Phe10 of the target sits midway along a greasy helix, its aromatic ring exposed to whatever docks there. The target is a DUF4131 domain-containing protein from Thermodesulfobacteriales, possibly one domain of a longer chain. Its helix runs from Lys3 through Phe10, Ala14 and Phe18 to Met21, and beside it lies a strand, Lys88 to Cys92, whose backbone can pair with a partner.

Target sequence: MKKLSLSILFLVLAAGAFWYMKHHGHKAYTVEEVLSQASALNGQRVCVRGTVRKPFSALVAGYFRLEGASGTSLHVITNGAVPQPETKTTVCGTFREAYRLGALSLPVIIVP

The binder is a 71-residue miniprotein: two long helices joined by a loop and a short strand. In the starting model, both helices lie against the target's helix, with binder residues Thr16, Thr19 and Phe54 all meeting Phe10, while the short strand pairs with the target's strand.

Starting design: SKELSKLIEKLMIENTIETIKVIIKIIRLQNANYYNEDKLEKLKKKFIENVIYFIKLLILYLEEQQQQQHQ

A model of the two together, with the target as the first chain:
Amino acid sequence: MKKLSLSILFLVLAAGAFWYMKHHGHKAYTVEEVLSQASALNGQRVCVRGTVRKPFSALVAGYFRLEGASGTSLHVITNGAVPQPETKTTVCGTFREAYRLGALSLPVIIVP
Amino acid sequence: SKELSKLIEKLMIENTIETIKVIIKIIRLQNANYYNEDKLEKLKKKFIENVIYFIKLLILYLEEQQQQQHQ
């Protein structure tokens, strides 16, 4: 009785964890999809899938490009930490359609 | 037999602990600001495998208990 009840509890926990993994997988845009919807996504938190290129980390800021399948890239700005280069990575942060970088205004993702 | 039932129970407990650790790793990774997709997929696969294994052990445990009751 008691051991059967504990087994049921574990299976309920496992079912809940499985549900979490299926429904907490946030919609991940491709780089191309984000750029095609830039005005609609401006100011929103998005998750974008791509390949990490040329990561650079300084003491107070980090940078990398997230490259899509077409070769199109999205700039990513971090607070310092960067992912490993050449990995397939999903990045989540605030999308800005026209983020000012010196004299330029570029579409970027700001990772908090 | 009593010895087989005890072994199955021990394996179920060990599998439960490992599965909970895997669940925690998955949750921590999915809440990160960035994550490697291959690493997450490997953890999800291990979670599924551990649940299937637990179910198999549970079936064996219940069959062993019924055998003992039909003596």

Structures and outcomes alike are computed, not measured: "better" or "worse" reflects how a structure prediction model rates each variant's interface. Each variant is compared with the working design, the best so far.

### Lysine 44 to glutamate

Lys44, on the binder's second helix, lies against the target's Met21. This substitution swaps its long, positively charged side chain for a shorter, negative one. The variant is predicted to bind worse, so the working design is unchanged. Glu44 has no steady target contact, and the neighboring Phe47 and Ile48 lose their contacts with the target's Ala17 and Phe18. Binder Gln30 gains a hydrogen bond to Met21's backbone. Probably the shorter side chain no longer covers Met21.

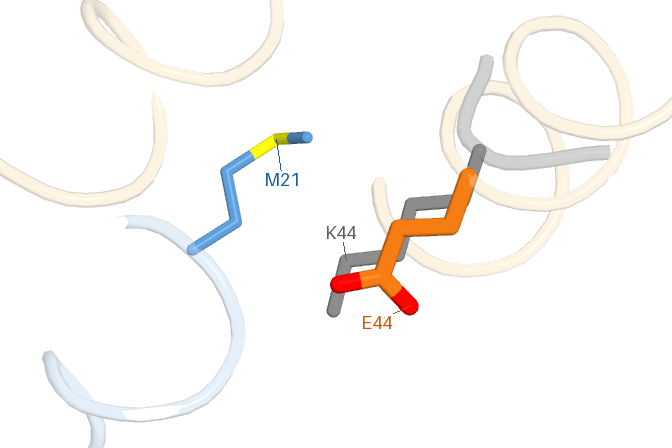
Lysine 44 to glutamate near the target's Met21, with the old side chain gray, the new one orange and the target blue. Only one of the repeated predictions is pictured each time, with dashes for its possible hydrogen bonds; the text follows the consensus of the predictions, so the two can differ.

### Tyrosine 34 to alanine

On the binder's short strand, Tyr34 rests against the target's Val82, Pro83 and Val91. The substitution cuts its side chain back to a methyl group. The variant is predicted to bind about as well as the working design, which stays in place. Ala34 still touches Val91, and binder Glu37 now meets the target's Lys88. The tyrosine's ring apparently contributes little here.

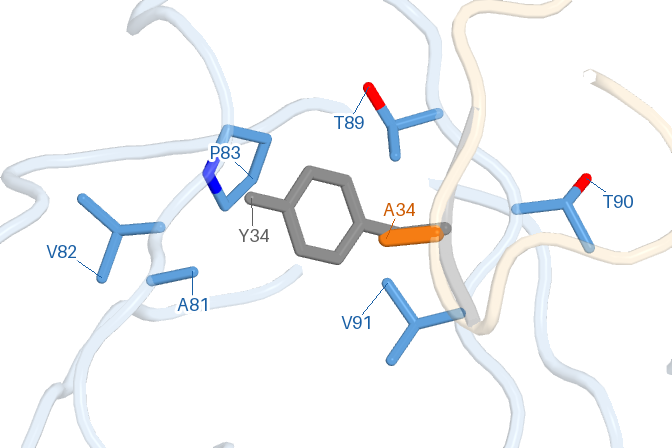
Tyrosine 34 to alanine, beside target residues Ala81 to Pro83 and Thr89 to Val91.

### Lysine 44 to asparagine

Back at Lys44 and its contact with the target's Met21, this substitution brings in a short, polar, uncharged side chain. Again the variant is predicted to bind worse. Asn44 does not reach the target steadily, and Phe47 loses Ala17. Binder Gln30 now packs against Met21 and hydrogen-bonds to its backbone, which does not make up the difference. As with glutamate, lost reach is the likely cause.

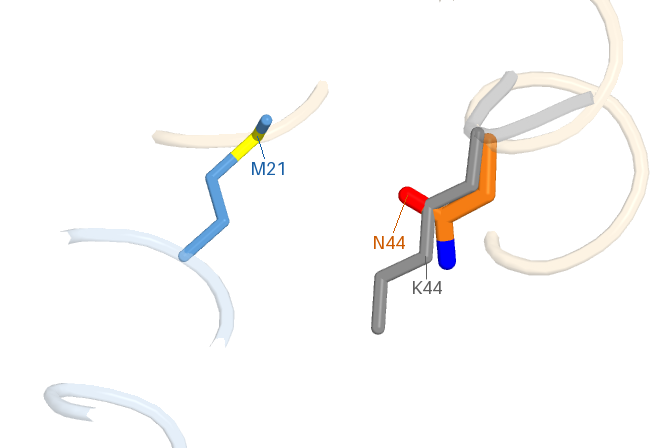
Lysine 44 to asparagine, near the target's Met21.

### Isoleucine 24 to threonine

Ile24, on the binder's first helix, makes no steady contact with the target. Threonine is smaller and more polar. Predicted binding is about the same, and the working design stands. Thr24 does not touch the target either; the one new contact is binder Glu37 against Lys88. With no contact to lose at this position, a small effect is unsurprising.

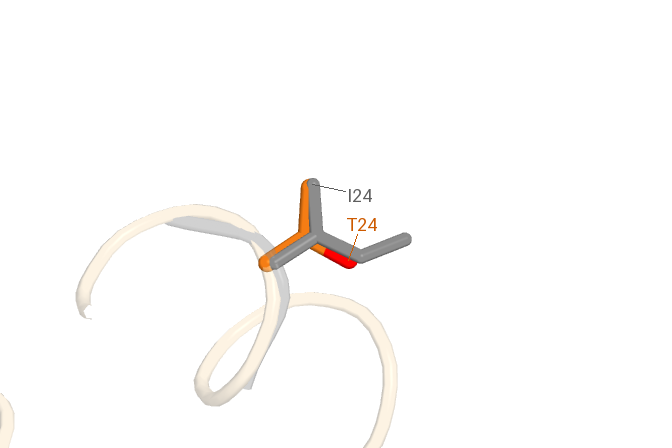
Isoleucine 24 to threonine, with no target residue close enough to be drawn.

### Lysine 44 to valine

A third substitution at Lys44 replaces it with a short, greasy side chain, again where the target's Met21 is the contact. This variant, too, is predicted to bind worse. Val44 makes no steady contact, Phe47 loses Ala17 and Ile48 loses Phe18, despite a new Gln30 hydrogen bond to Met21's backbone and a Glu37 contact with Lys88. Negative, polar and greasy replacements share one feature, being shorter than lysine, so length is the likeliest common factor.

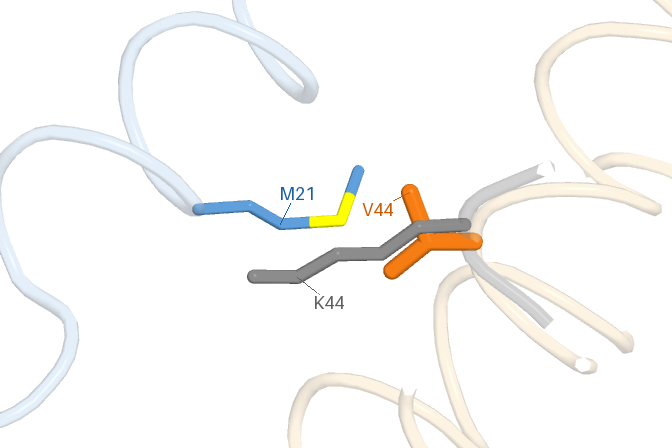
Lysine 44 to valine, near the target's Met21.

### Tyrosine 34 to methionine, with tyrosine 35 to threonine

Two neighbors on the binder's strand change together. Tyr34 touches the target's Val82, Pro83 and Val91; Tyr35 packs against His26 and Thr90 and pairs with Thr90 backbone to backbone. The variant is predicted to bind better, and both substitutions are carried forward. Met34 now meets Phe64, Thr78, Ala81, Pro83 and Val91, while Thr35 keeps the backbone pairing but gives up its packing. Binder Glu37 trades Arg49 for Lys88. Methionine's flexible, greasy side chain may suit this mostly nonpolar patch, though the pair cannot be credited separately here.

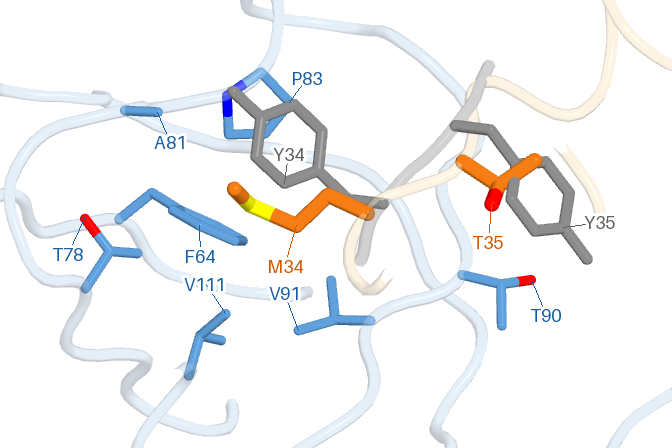
Tyrosine 34 to methionine and tyrosine 35 to threonine, among target residues Phe64, Thr78, Ala81, Pro83, Thr90, Val91 and Val111.

### Phenylalanine 54 to tyrosine

Phe54, on the binder's second helix, packs against the target's Ser7, Phe10 and Leu11. The substitution adds a single hydroxyl group to the ring. This variant is predicted to bind better and becomes the working design. Tyr54 keeps all three contacts and adds a hydrogen bond to Ser7. That bond, made without giving up the aromatic packing, is the likely gain.

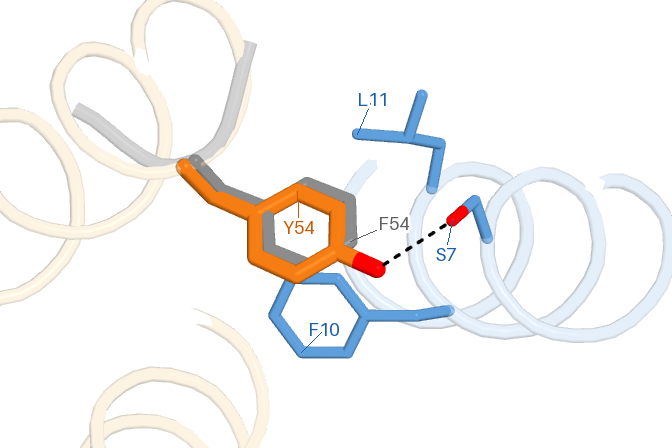
Phenylalanine 54 to tyrosine, against the target's Ser7, Phe10 and Leu11.

### Threonine 16 to glutamate

Thr16, on the binder's first helix, packs on the target's Phe10. Glutamate is longer and negatively charged. The result is again a variant predicted to bind better, and Glu16 is carried forward. It still packs on Phe10 and forms a salt bridge with Lys3, taking over from binder Glu9, which loses its own. Met12 and Tyr61 of the binder now touch Lys3 as well, and Gln30 hydrogen-bonds to Met21's backbone, while Lys44 loses Met21 and Phe47 loses Ala17. Opposite charges near Lys3 plausibly help.

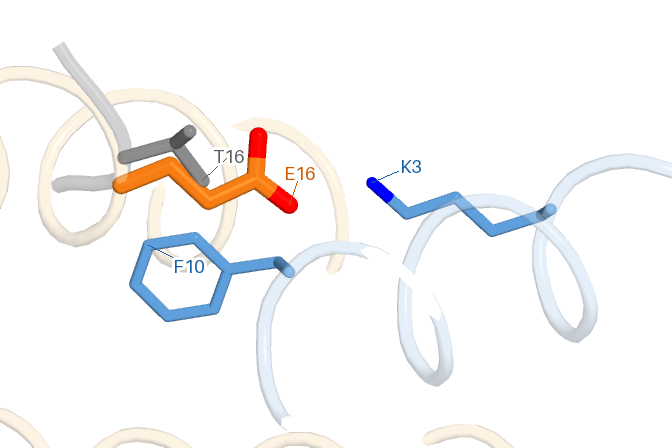
Threonine 16 to glutamate, near the target's Lys3 and Phe10.

### Phenylalanine 47 to isoleucine

Phe47, on the binder's second helix, packs on the target's Ala14, Phe18 and Met21. Isoleucine is greasy too, but smaller and without a ring. The variant is predicted to bind far worse, so Phe47 stays. Ile47 loses Ala14 and only grazes Phe18 and Met21; Glu16's salt bridge with Lys3 and Gln30's backbone hydrogen bond to His26 also disappear. The smaller side chain probably fills this spot poorly.

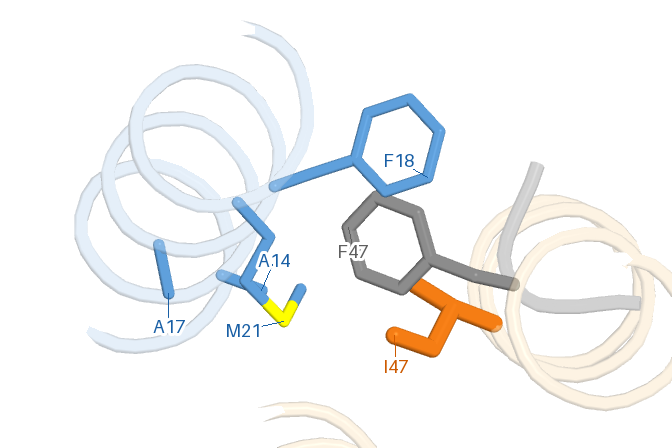
Phenylalanine 47 to isoleucine, facing the target's Ala14, Ala17, Phe18 and Met21.

### Isoleucine 23 to valine, with isoleucine 26 to serine

Both positions are on the binder's first helix, where Ile23 packs on the target's Ala17 and Ile26 on Met21. One substitution trims a greasy side chain; the other makes it small and polar. Together they give a variant predicted to bind far worse, and neither is kept. The model settles on no reliable placement, so new contacts cannot be read. Lost greasy surface is a reasonable suspect, but the two effects are not separated.

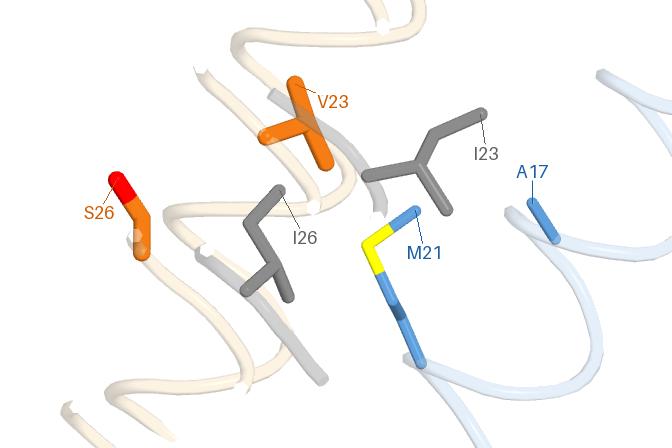
Isoleucine 23 to valine and isoleucine 26 to serine, laid onto the earlier design's pose near the target's Ala17 and Met21.

### Tyrosine 54 to tryptophan, with glutamine 65 to tryptophan

Tyr54 hydrogen-bonds to the target's Ser7 and packs on Ser7, Phe10 and Leu11; Gln65, near the end of the binder's second helix, touches nothing steadily. The double variant is predicted to bind worse. Trp54 keeps the packing but not the hydrogen bond, and Trp65 finds no contact. Binder Leu58 and Leu62 lose Ser7 and Leu4, while Asn31 gains a hydrogen bond to Tyr20 and Phe47 regains Ala17. The lost bond to Ser7 may matter, though Trp65's share is unknown.

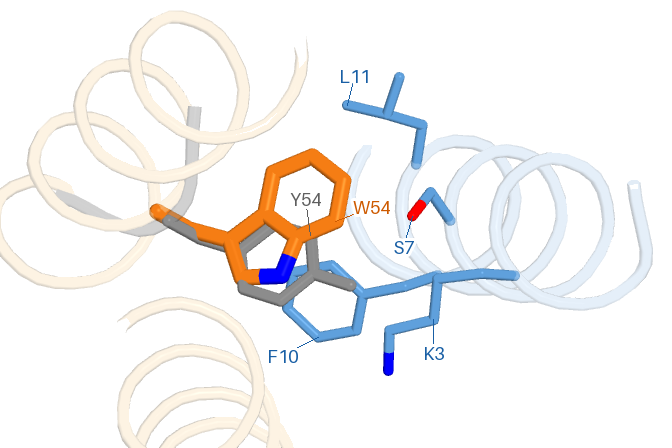
Tyrosine 54 to tryptophan, near the target's Lys3, Ser7, Phe10 and Leu11.

### Glutamate 37 to lysine, with phenylalanine 47 to leucine

Glu37, at the start of the binder's second helix, packs on the target's Lys88 and Thr89, hydrogen-bonds to Thr90 and pairs with Lys88 through the backbone. Phe47 packs on Ala14, Phe18 and Met21. Changed together, they give a variant predicted to bind worse. Lys37 keeps its Lys88 contacts but loses Thr89 and Thr90; Leu47 loses Ala14. Placing a positive charge beside Lys88 is probably unhelpful, but the two substitutions cannot be weighed apart.

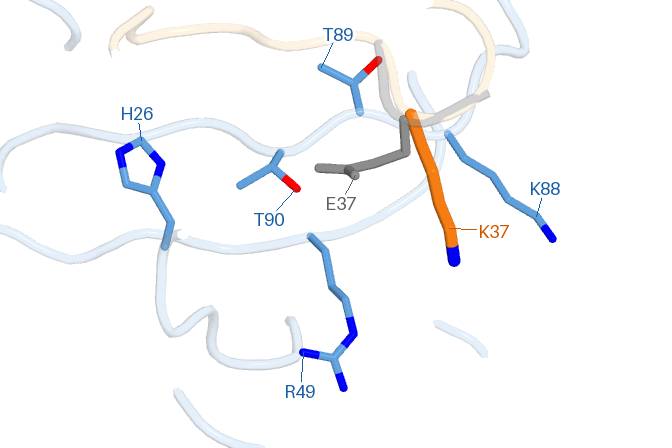
Glutamate 37 to lysine, near the target's His26, Arg49, Lys88, Thr89 and Thr90.

### Threonine 35 to tyrosine

Thr35, on the binder's strand, touches the target only through its backbone pairing with Thr90. This substitution restores the starting tyrosine while Met34 stays. The variant is predicted to bind worse. Tyr35 keeps the pairing and even packs on Thr90, so the contacts do not explain the loss. The comparison does show that, beside Met34, threonine is favored over tyrosine.

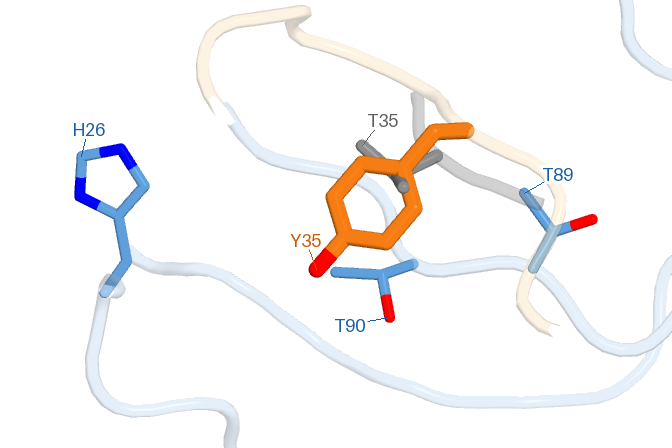
Threonine 35 to tyrosine, near the target's His26, Thr89 and Thr90.

### Isoleucine 48 to tryptophan

Ile48, on the binder's second helix, packs on the target's Phe18. Tryptophan is much bulkier. The variant is predicted to bind worse, and Ile48 remains. Despite its size, Trp48 makes no steady contact with the target. It may simply be too large for the space available.

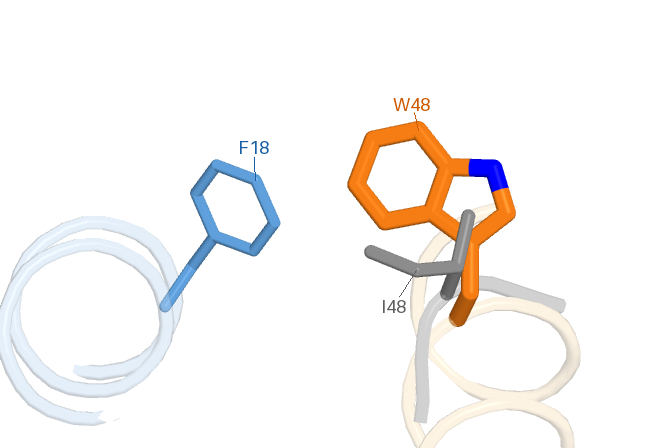
Isoleucine 48 to tryptophan, near the target's Phe18.

### Threonine 35 to glutamine

Here Thr35, still paired with the target's Thr90 through its backbone, gives way to a longer polar side chain. Predicted binding is about the same, and threonine is retained. Gln35 keeps the pairing and adds nothing of its own; nearby, Met34 exchanges Val91 for Val82 and binder Asn33 loses Pro112. The shared backbone pairing may be why the change matters so little.

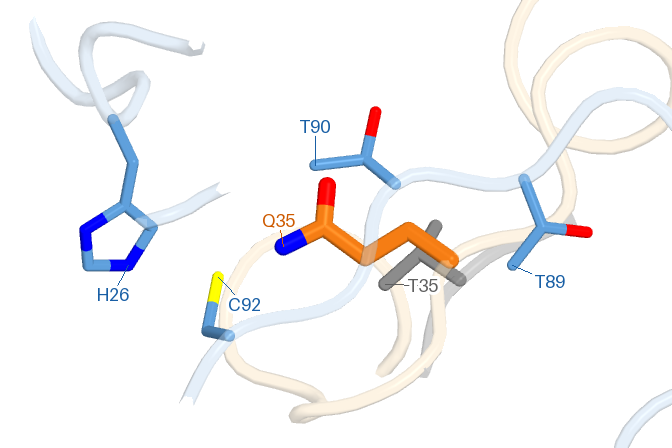
Threonine 35 to glutamine, near the target's His26, Thr89, Thr90 and Cys92.

### Isoleucine 48 to serine

Ile48 and its contact with the target's Phe18 are tested again, this time with a small, polar side chain. This variant is predicted to bind far worse. No dependable placement emerges, so its contacts cannot be compared. Serine offers little greasy surface to Phe18, a likely part of the problem.

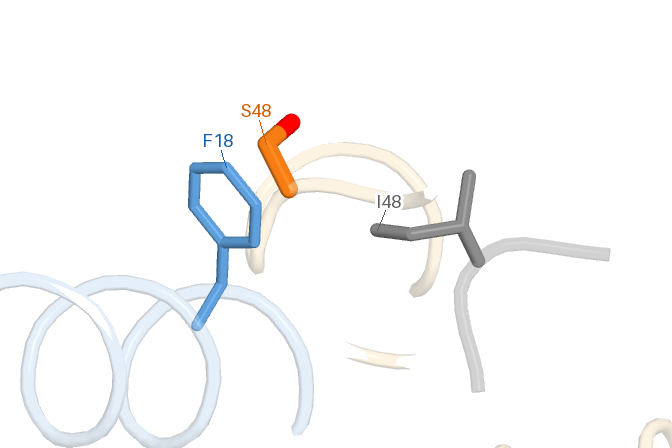
Isoleucine 48 to serine, laid onto the earlier design's pose near the target's Phe18.

### Methionine 12 to phenylalanine

Met12, on the binder's first helix, packs on the target's Lys3. Phenylalanine replaces a flexible side chain with a rigid ring. The variant is predicted to bind worse, and Met12 stays. Phe12 also packs on Lys3, so the listed contacts offer no explanation.

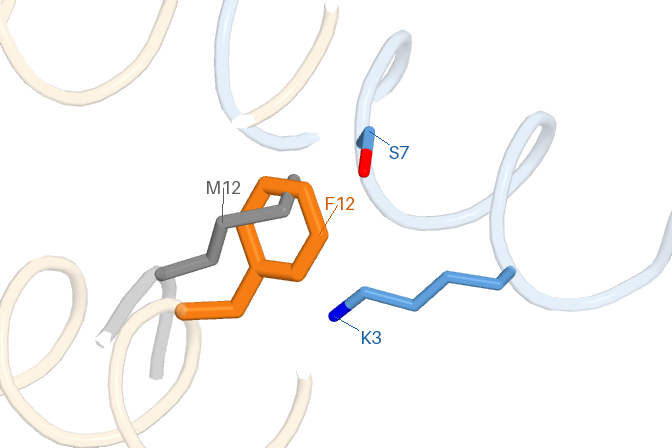
Methionine 12 to phenylalanine, near the target's Lys3 and Ser7.

### The best design

The overall best is the working design carrying glutamate 16, methionine 34, threonine 35 and tyrosine 54. It is predicted to bind far better than the starting design.

Final design: SKELSKLIEKLMIENEIETIKVIIKIIRLQNANMTNEDKLEKLKKKFIENVIYYIKLLILYLEEQQQQQHQ

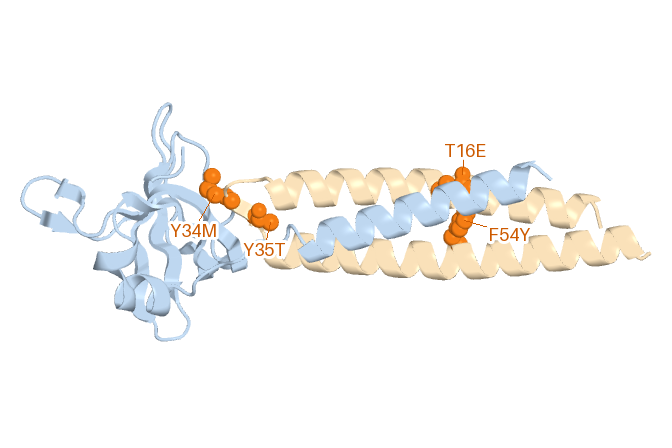
The whole final complex, with the target pale blue, the binder pale orange and the side chains that differ from the start shown as orange spheres.

### What this target favors in a binder

The predictions favor greasy side chains of the right size along the target's helix. Binder position 47 wants phenylalanine against Ala14, Phe18 and Met21: isoleucine is far worse, and leucine also loses ground, though alongside another change. Position 48 wants isoleucine against Phe18, neither bulkier nor small and polar. Isoleucines at 23 and 26 appear worth keeping, but were only tested together.

At the polar spots, position 54 favors tyrosine, which packs on Phe10 and bonds to Ser7, and position 16 favors glutamate, which can pair with Lys3. Methionine at 12 is preferred to phenylalanine for reasons the contacts do not show.

Along the target's strand, backbone pairing with Thr90 persists whatever sits at position 35; there threonine and glutamine are about equal, and tyrosine is worse. Methionine at 34 reaches a broad greasy patch, but its own share of the gain is unproven. Glutamate at 37 looks sensible near Lys88, and a positive charge there is best avoided. Lysine at 44 beat three shorter side chains in the starting design, though its contact with Met21 is gone from the final model, so that lesson is less secure now.